The target was FdhD, the formate dehydrogenase accessory sulfurtransferase of Thermus scotoductus, or possibly one domain of it. Its site consisted mainly of β-strands and loops, bordered by a helix, and mixed nonpolar side chains with charged ones and accessible backbone. The binder was a 125-residue nanobody, which approached chiefly through its CDR2 and CDR3 loops.

Target sequence: MAGGRRGGGRGPTRGIHGAALFDLSGQLLYLNEDIGRHNAVDRLAGYMLLEGVRPPVLLAVTGRVSQEMAAKAIGTGAVLLASRTGATAPAVSLAQRYGLALAAYVRPTGYRLYAPGGMPVPEGVLRP

Starting binder: QVQLVESGGGSVQAGGSLRLSCAASGYTVSDRIMGWFRQAPGKEREGVAALYGLIGFAYYADSVKGRFTVSLDNAKNTVYLQMNSLKPEDTALYYCAAPRSREVIGPWERAMDYWGQGTQVTVSA

Backbone model:
């Protein structure tokens, strides 16, 4: 295991996942960590409910985007789901069908866009 | 004891570049929100850029978009601010900052608990 959090290209911290909720301007609303990647996202939805945050929103996650994760993002009213890691083919298909922008392998220096979404991602949210 | 130490400031002519470093001790910067701020004489301190290390996201103030880039070196536990195409308006004392909590609610600019001493950047016309 790499020091502090290891070299060898930073992957997610083993056993720790994160999720973040942003408004359309790219301002952070809530960021949390959880051992379970789905629970980290469920806590964003809980935050939205408790604080009255209404879509559209932007979501970012550390974990692989499965079809279930993409469906969850769609259910929150997200217009973008961005992940540090990859996405499965079923997740990409679902994102395309429902107009969810899906970006993967997100780094401060770039990302891969797997689905463009139904609306342009606001400038300044992701930097190629 | 958490310490954040900025370095790399200096004087440069407009159009030039500088790279600021924020070396941390007692605080692991990977997977954390790390912020860069600046304060010009007579002005309020303002957020310039943030690195959301956990999710790989970066935020930039409109005034620096396209010119500044944040990055991280995990092995050195150091965050960088690459500043290109510098303008006299960028003259300020630059600080790095970090939150105490791993859970952050609201704007990153208001979540900062640990601060460095700052490094001066002076851009002449």
């Amino acid at each position: 295991m790499a020091g502090g959090r290891r070299g060898g290209g930073r992957g997610p911290t083993r056993g720790i996942h994160g999720a973040a909720l942003f408004d359309l301007s790219g301002q952070l609303l809530y960021l949390n960590e959880d051992i379970g990647r789905h629970n980290a996202v469920d806590r964003l939805a809980g935050y939205m409910l408790l604080e009255g945050v209404r879509p559209p929103v932007l979501l970012a996650v550390t974990g692989r985007v499965s079809q279930e994760m993409a469906a969850k993002a769609i259910g929150t009213g997200a217009v973008l789901l961005a992940s540090r890691t990859g996405a499965t083919a079923p997740a990409v298909s679902l994102a395309q069908r429902y107009g969810l922008a899906l970006a993967a392998y997100v780094r401060p220096t770039g990302y891969r866009l797997y689905a463009p979404g139904g609306m342009p991602v606001p400038e300044g949210v992701l930097r190629p | 004891q958490v310490q954040l130490v900025e370095s790399g400031g200096g004087s440069v002519q407009a159009g030039g570049s500088l790279r600021l470093s924020c070396a941390a001790s007692g605080y692991t910067v990977s997977d954390r929100i790390m912020g860069w701020f600046r304060q010009a004489p007579g002005k309020e301190r303002e957020g310039v850029a943030a690195l959301y290390g956990l999710i790989g996201f970066a935020y930039y103030a409109d005034s620096v978009k396209g010119r500044f880039t944040v990055s991280l070196d995990n092995a050195k536990n150091t965050v960088y601010l690459q500043m290109n195409s510098l303008k006299p308006e960028d003259t300020a004392l630059y600080y790095c900052a970090a939150p105490r909590s791993r859970e952050v609610i609201g704007p990153w600019e208001r979540a900062m608990d640990y601060w460095g001493q700052g490094t001066q950047v002076t851009v002449s016309a």

Residues are numbered sequentially along each chain, not by an antibody scheme. All complexes were modeled, and every binding outcome is a prediction drawn from those models rather than a measurement.

## Step 1: I55V

Ile55, in the binder's CDR2, rested on target Ala20, Phe22 and Ala60. The bottom line on I55V was improved predicted binding, and the variant became the running best. Valine kept those partners, while neighboring binder Leu54 gained contact with target Leu31. Removing one carbon may have let the loop settle more closely against the strands.

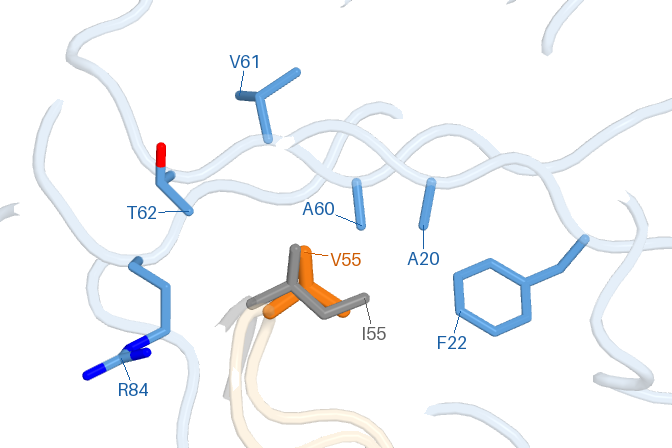
I55V near target Ala20, Phe22 and Ala60, with the old side chain gray, the new one orange and target residues blue. These views use one predicted model apiece and draw its polar contacts as dashes; the text counts only contacts that most of the models share.

## Step 2: F57K and I105V

Binder Phe57 lay against target Phe22, Ala60, Ala82, Val106, Val125 and Leu126, while Ile105 in CDR3 met target Tyr30 and Tyr47. Judged against the running best, the predicted effect of F57K with I105V was a large reduction in binding, and both were dropped. No reliable pose emerged. A charged lysine among so many nonpolar groups was a plausible cause, although the smaller valine may have contributed.

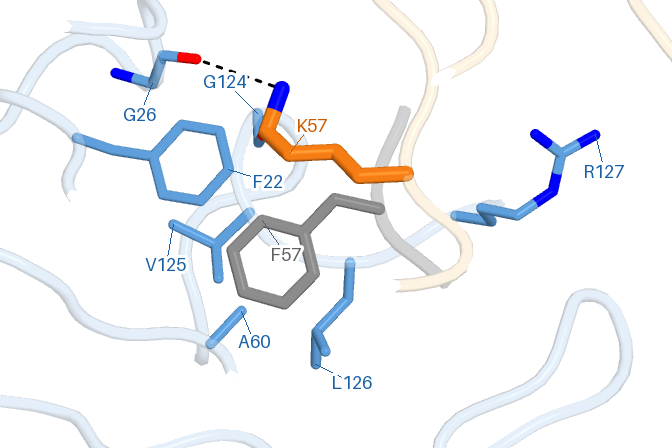
F57K with target Phe22, Ala60, Val125 and Leu126.

## Step 3: I33V and I105F

Ile33, in the binder's CDR1, touched target Leu31, and binder Ile105 lay on target Tyr30 and Tyr47. Benchmarked against the running best, the I33V/I105F variant ranked far higher for predicted binding and replaced it. Val33 only grazed the target, whereas Phe105 retained both tyrosines. An aromatic ring probably suited their broad faces, but relief of crowding at position 33 could also have mattered.

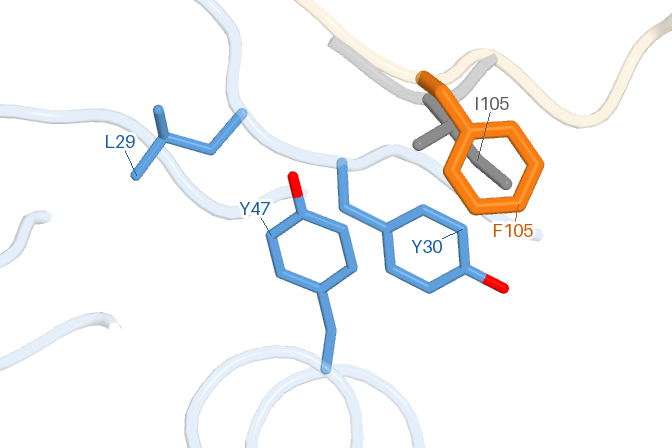
I105F beside target Tyr30 and Tyr47.

## Step 4: D31T and G106R

Binder Asp31 formed a salt bridge with target Arg84, and binder Gly106 shared a backbone hydrogen bond with target Leu29. D31T with G106R was predicted to make the binder inferior to the running best, which stood. Arg106 preserved the backbone bond, packed against target Leu29 and hydrogen-bonded to target Tyr47, but Thr31 lost the salt bridge. The added contacts apparently could not offset the loss of that charge pair or of glycine's conformational freedom.

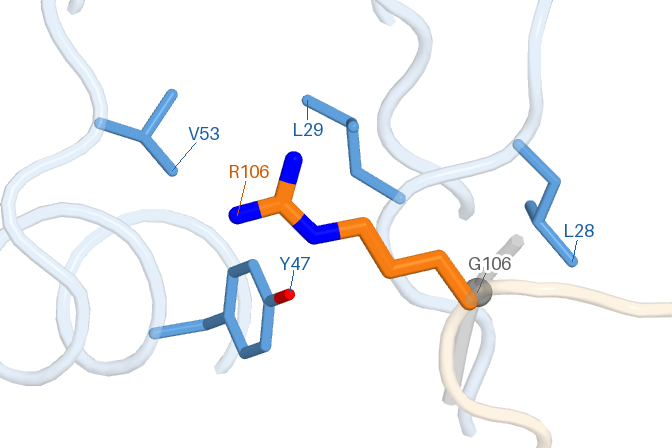
G106R near target Leu29 and Tyr47.

## Step 5: P107F

The substitution P107F replaced a binder proline that lay against target Gln27. The computed outcome was a decline in binding, so proline stayed. Phenylalanine merely brushed target Gln27 and Leu28, and binder Trp108 and Glu109 lost their hydrogen bonds to that glutamine. Proline's constrained backbone had probably held this part of CDR3 in position.

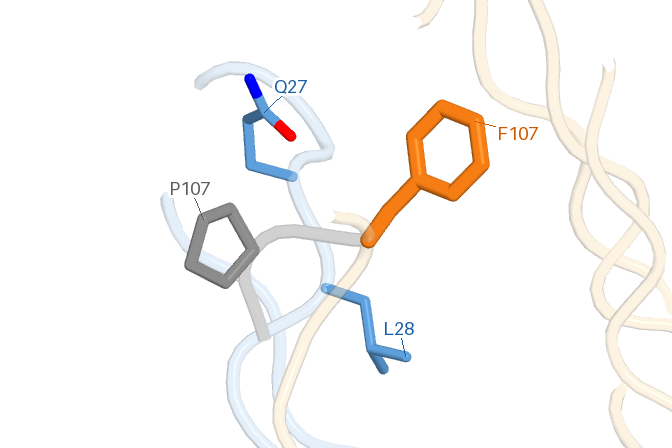
P107F beside target Gln27 and Leu28.

## Step 6: V55Y

In the running best, binder Val55 sat on target Ala20, Phe22, Ala60 and Val61. For V55Y, the bottom line was much poorer predicted binding, and valine was retained. Tyrosine touched more of the target and hydrogen-bonded to the backbone of its Ala19 and Asn32. However, binder Leu54 lost target Gly18 and Leu31, and the salt bridge from binder Asp31 disappeared. The bulky ring seemed to win its contacts at its neighbors' expense.

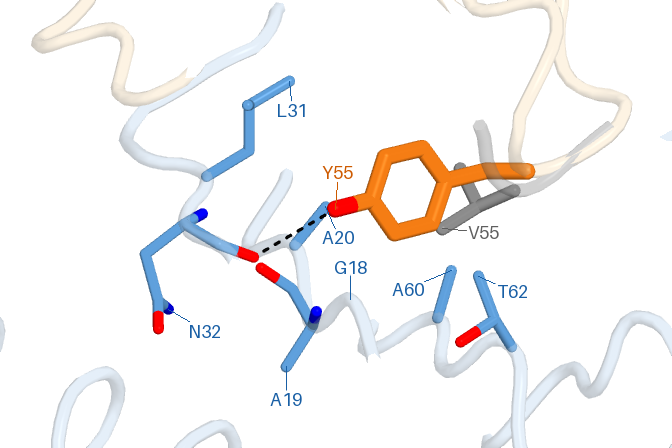
V55Y among target Ala19, Ala20, Leu31, Asn32 and Ala60.

## Step 7: V55I and A58T

Binder Val55 occupied the patch around target Ala20, while binder Ala58 scarcely reached target Gly124 and Val125. The modeled effect of V55I with A58T was a reduction in binding relative to the running best, and neither was kept. Isoleucine lost target Val61, and threonine made only glancing contacts. The result agreed with the earlier preference for valine, without revealing threonine's own effect.

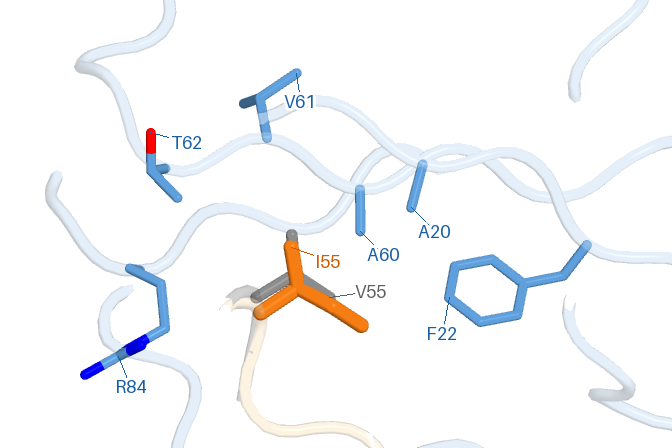
V55I near target Ala20, Phe22, Ala60 and Val61.

## Step 8: F57S and R102G

Binder Phe57 covered the nonpolar patch around target Phe22 and Val125, and binder Arg102 formed a salt bridge with target Glu33. The F57S/R102G variant ranked far below the running best for predicted binding and was discarded. Neither new residue held a steady contact, and the pose shifted. A hydrophobic anchor and a charge pair had gone together, so their costs could not be separated.

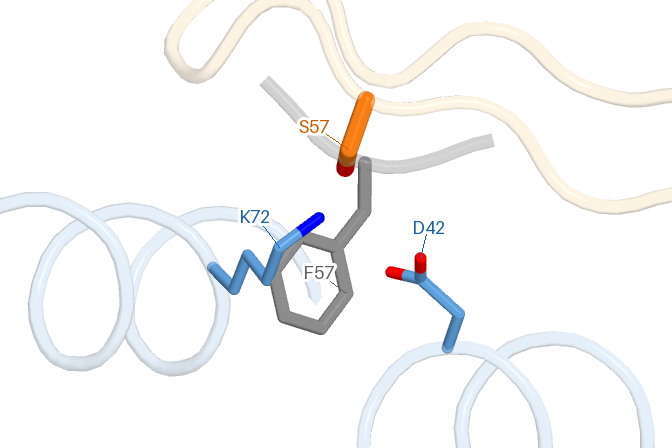
F57S with the old binder laid onto the new pose, showing target Asp42 and Lys72.

## Step 9: G106S and P107S

Binder Gly106 bonded to the backbone of target Leu29, and binder Pro107 leaned on target Gln27. In terms of predicted binding, G106S with P107S left the binder inferior to the running best, and both were set aside. Ser106 kept the backbone bond and added a hydrogen bond to target Tyr47. Ser107 made no lasting contact, and binder Trp108 lost its backbone bond to target Gln27. The glycine–proline pair probably favored a local shape that serines reproduced poorly.

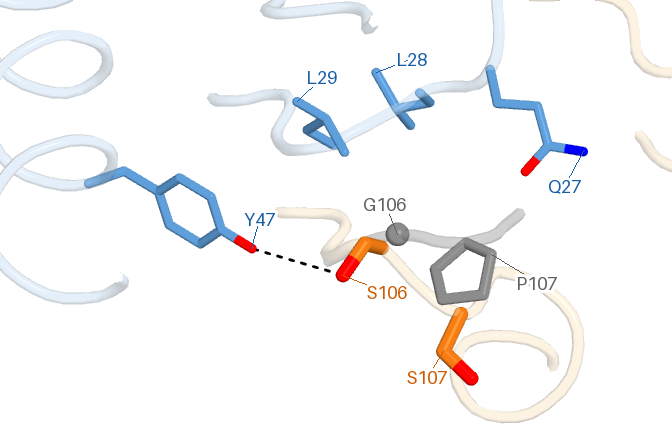
G106S and P107S beside target Gln27, Leu29 and Tyr47.

## Step 10: V55Y and F105Y

V55Y and F105Y altered the binder residues lying, respectively, on the target's Ala20 patch and its Tyr30–Tyr47 pair. The expected outcome was a decline in binding, leaving the running best in place. Tyr105 kept its aromatic partners and hydrogen-bonded to target Glu51, but binder Asp31 and Gly53 lost their links to target Arg84. The decline was milder than with V55Y alone, suggesting that the new hydroxyl partly compensated for a crowded CDR2.

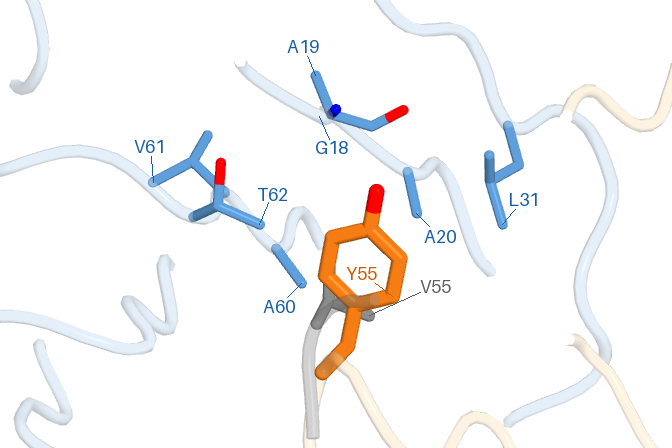
V55Y among target Gly18, Ala20, Leu31, Ala60 and Thr62.

## Step 11: D31I and V104F

Binder Asp31 paired with target Arg84, while binder Val104 touched target Leu28 and shared a backbone hydrogen bond with target Leu31. D31I with V104F came down to much poorer predicted binding, and neither was adopted. Ile31 met target Pro12 and Ile16, and Phe104 added packing against target Leu31. The pose shifted, however, and binder Leu51 and Tyr52 lost contacts. The larger ring, the missing charge or both may have unseated CDR2.

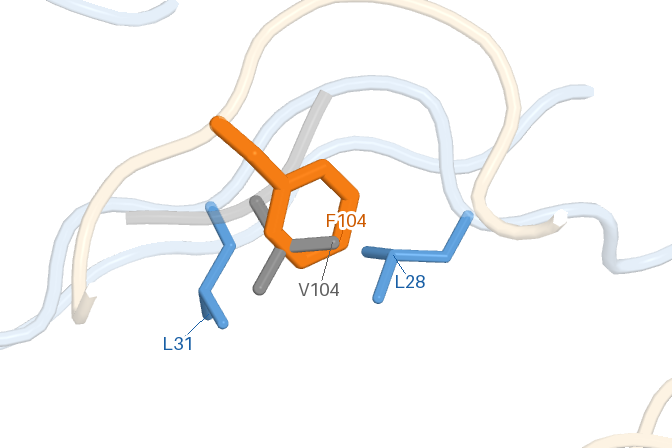
V104F beside target Leu28 and Leu31.

## Step 12: Y52F and A58T

Binder Tyr52 lay on target Phe22 and Leu28 and hydrogen-bonded to the backbone of target Gly26; binder Ala58 was hardly engaged. Against the running best, the predicted effect of Y52F with A58T was an improvement, and both were carried forward. Phe52 gave up the hydrogen bond but kept the packing. Thr58 now met target Pro108, bonded to the backbone of target Gly124 and paired its own backbone with that of target Val125. Those links, absent when threonine accompanied Ile55, offered a likely explanation, though neither substitution was tested alone.

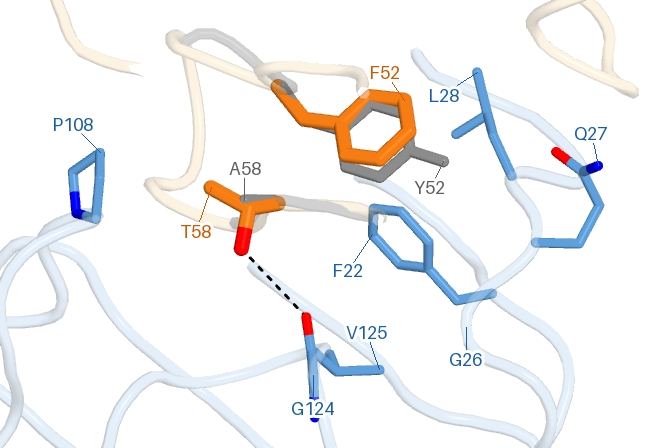
Y52F and A58T with target Phe22, Leu28, Pro108, Gly124 and Val125.

## Step 13: P107L and W108T

Binder Pro107 touched target Gln27, while binder Trp108 bonded to that glutamine through its backbone and covered target Leu28. Compared with the running best, the P107L/W108T variant ranked lower for predicted binding and was dropped. Leucine made only faint contact, threonine nothing steady, and binder Glu109 lost its bond to target Gln27. This stretch again appeared to depend on proline's shape, and possibly on tryptophan's broad ring.

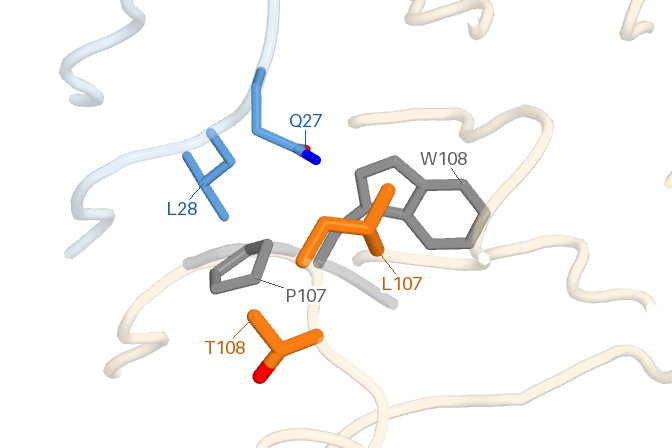
P107L and W108T near target Gln27 and Leu28.

## Step 14: L54Y and F57L

Binder Leu54 fitted among target Gly18, Leu31, Glu33 and Thr62, with its backbone bonded to target Arg84; binder Phe57 covered its nonpolar patch. L54Y with F57L was expected to make the binder inferior to the running best, so neither was kept. Tyr54 gained a hydrogen bond to target Glu33 but lost target Gly18 and Thr62, while Leu57 no longer reached target Ala82. Both positions probably required a matching shape as well as hydrophobic surface.

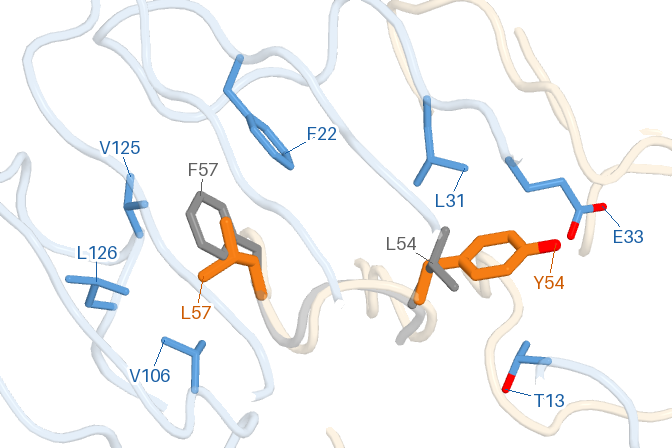
L54Y and F57L with target Phe22, Leu31, Glu33 and Val125.

## Step 15: D31Q and V55Q

D31Q replaced the binder's partner for target Arg84, and V55Q replaced the valine on the target's Ala20 patch. The predicted outcome was essentially no change in binding, and the running best stood. Gln31 touched target Ile16, Gln55 kept target Ala20 and Ala60, and binder Arg32 formed a salt bridge with target Glu33. That bridge may have offset the lost one, while flexible glutamine perhaps fitted where stiffer, bulkier side chains had not.

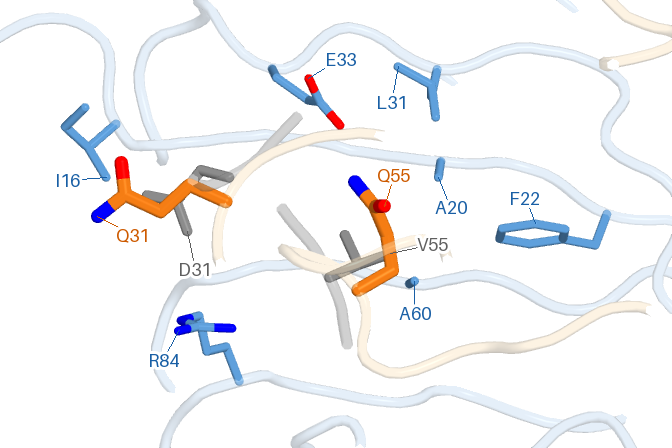
V55Q and D31Q near target Ile16, Ala20, Ala60 and Arg84.

## Step 16: L54D

Binder Leu54 was nestled among target Gly18, Leu31, Glu33 and Thr62. The bottom line on L54D was far poorer predicted binding, and leucine remained. The variant yielded no dependable pose. Aspartate presumably removed nonpolar packing while placing a negative charge beside target Glu33.

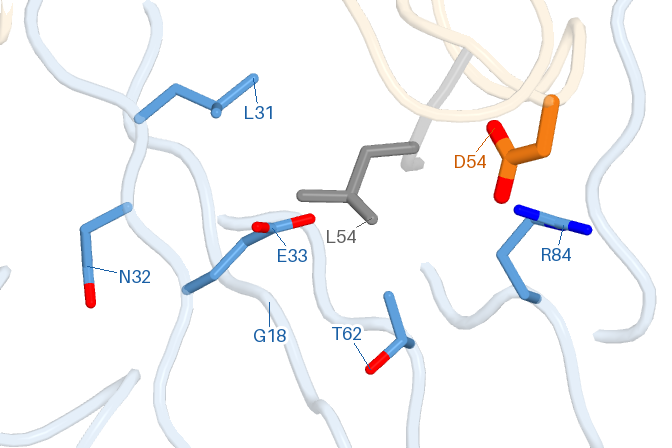
L54D laid onto the earlier design's pose, near target Gly18, Leu31, Glu33 and Thr62.

## Step 17: F52H and G56S

Binder Phe52 rested on target Phe22 and Leu28, while binder Gly56 lightly skirted target Arg84 and residues Val106 to Pro108. The computed effect of F52H with G56S was a large reduction in binding from the running best, and both were discarded. The complex could not be modeled with confidence. Histidine may have been too polar for its neighbors, or serine may have strained a turn suited to glycine.

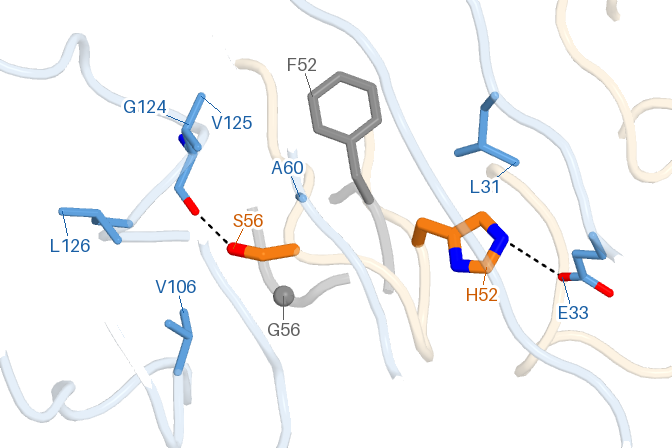
G56S and F52H with target Leu31, Ala60, Val106 and Val125.

## Step 18: V33I and F52Y

V33I and F52Y restored two starting residues, replacing a binder valine that grazed target Leu31 and a phenylalanine on target Phe22 and Leu28. The variant ranked far below the running best for predicted binding and was not kept. Ile33 packed against target Leu31 and Tyr52 retained the ring's partners, but binder Asp31 lost its salt bridge and binder Trp108 left target Leu28. These modest changes did not explain so large a fall, though it suggested that at least one of the smaller residues mattered.

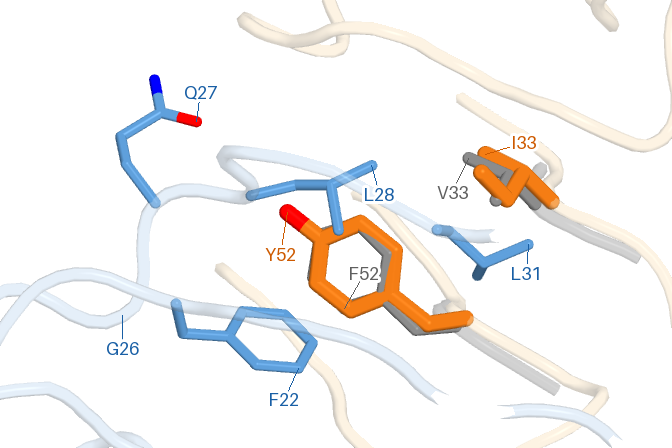
F52Y and V33I near target Phe22, Leu28 and Leu31.

## The design and its site

The best design came from step 12 and carried I33V, Y52F, I55V, A58T and I105F. It had a confidently modeled interface and was predicted to bind far better than the starting nanobody.

Final binder: QVQLVESGGGSVQAGGSLRLSCAASGYTVSDRVMGWFRQAPGKEREGVAALFGLVGFTYYADSVKGRFTVSLDNAKNTVYLQMNSLKPEDTALYYCAAPRSREVFGPWERAMDYWGQGTQVTVSA

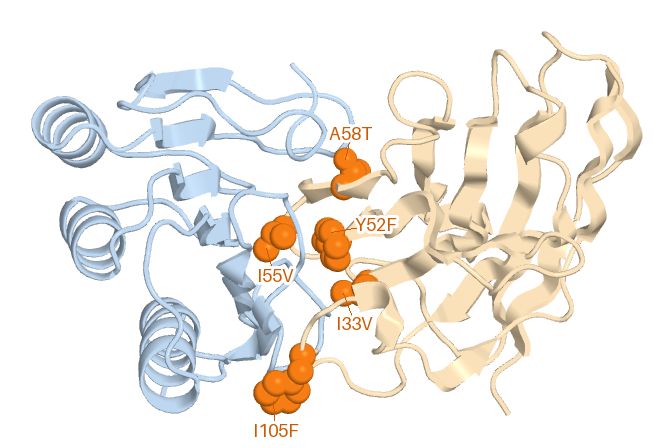
The final complex, with the target pale blue, the binder pale orange and side chains differing from the start as orange spheres.

The predictions favored a closely fitted, largely nonpolar CDR2. Binder Leu54 lay between target Leu31 and Thr62, compact Val55 sat on target Ala20 and Ala60, and aromatic Phe52 and Phe57 shared target Phe22. Binder Thr58 added hydrogen bonds to the backbone of target Gly124 and Val125, and the small Val33 in CDR1 accompanied the better designs.

In CDR3, they favored an aromatic residue at binder position 105 against target Tyr30 and Tyr47. Binder Val104 and Gly106 paired with the target backbone, and Pro107 appeared to position Trp108 and Glu109 at target Gln27. Salt bridges joined binder Arg102 to target Glu33 and binder Asp31 to target Arg84, although the latter seemed replaceable.

The clearest things to avoid, on the evidence of single substitutions, were aspartate at binder position 54, isoleucine or tyrosine at 55, and phenylalanine in place of Pro107. Paired substitutions also cautioned against polar residues at 52 or 57, extra bulk at 33 or 104, and replacing Gly56 or Gly106. New contacts seldom improved predicted binding when they disturbed those already in place.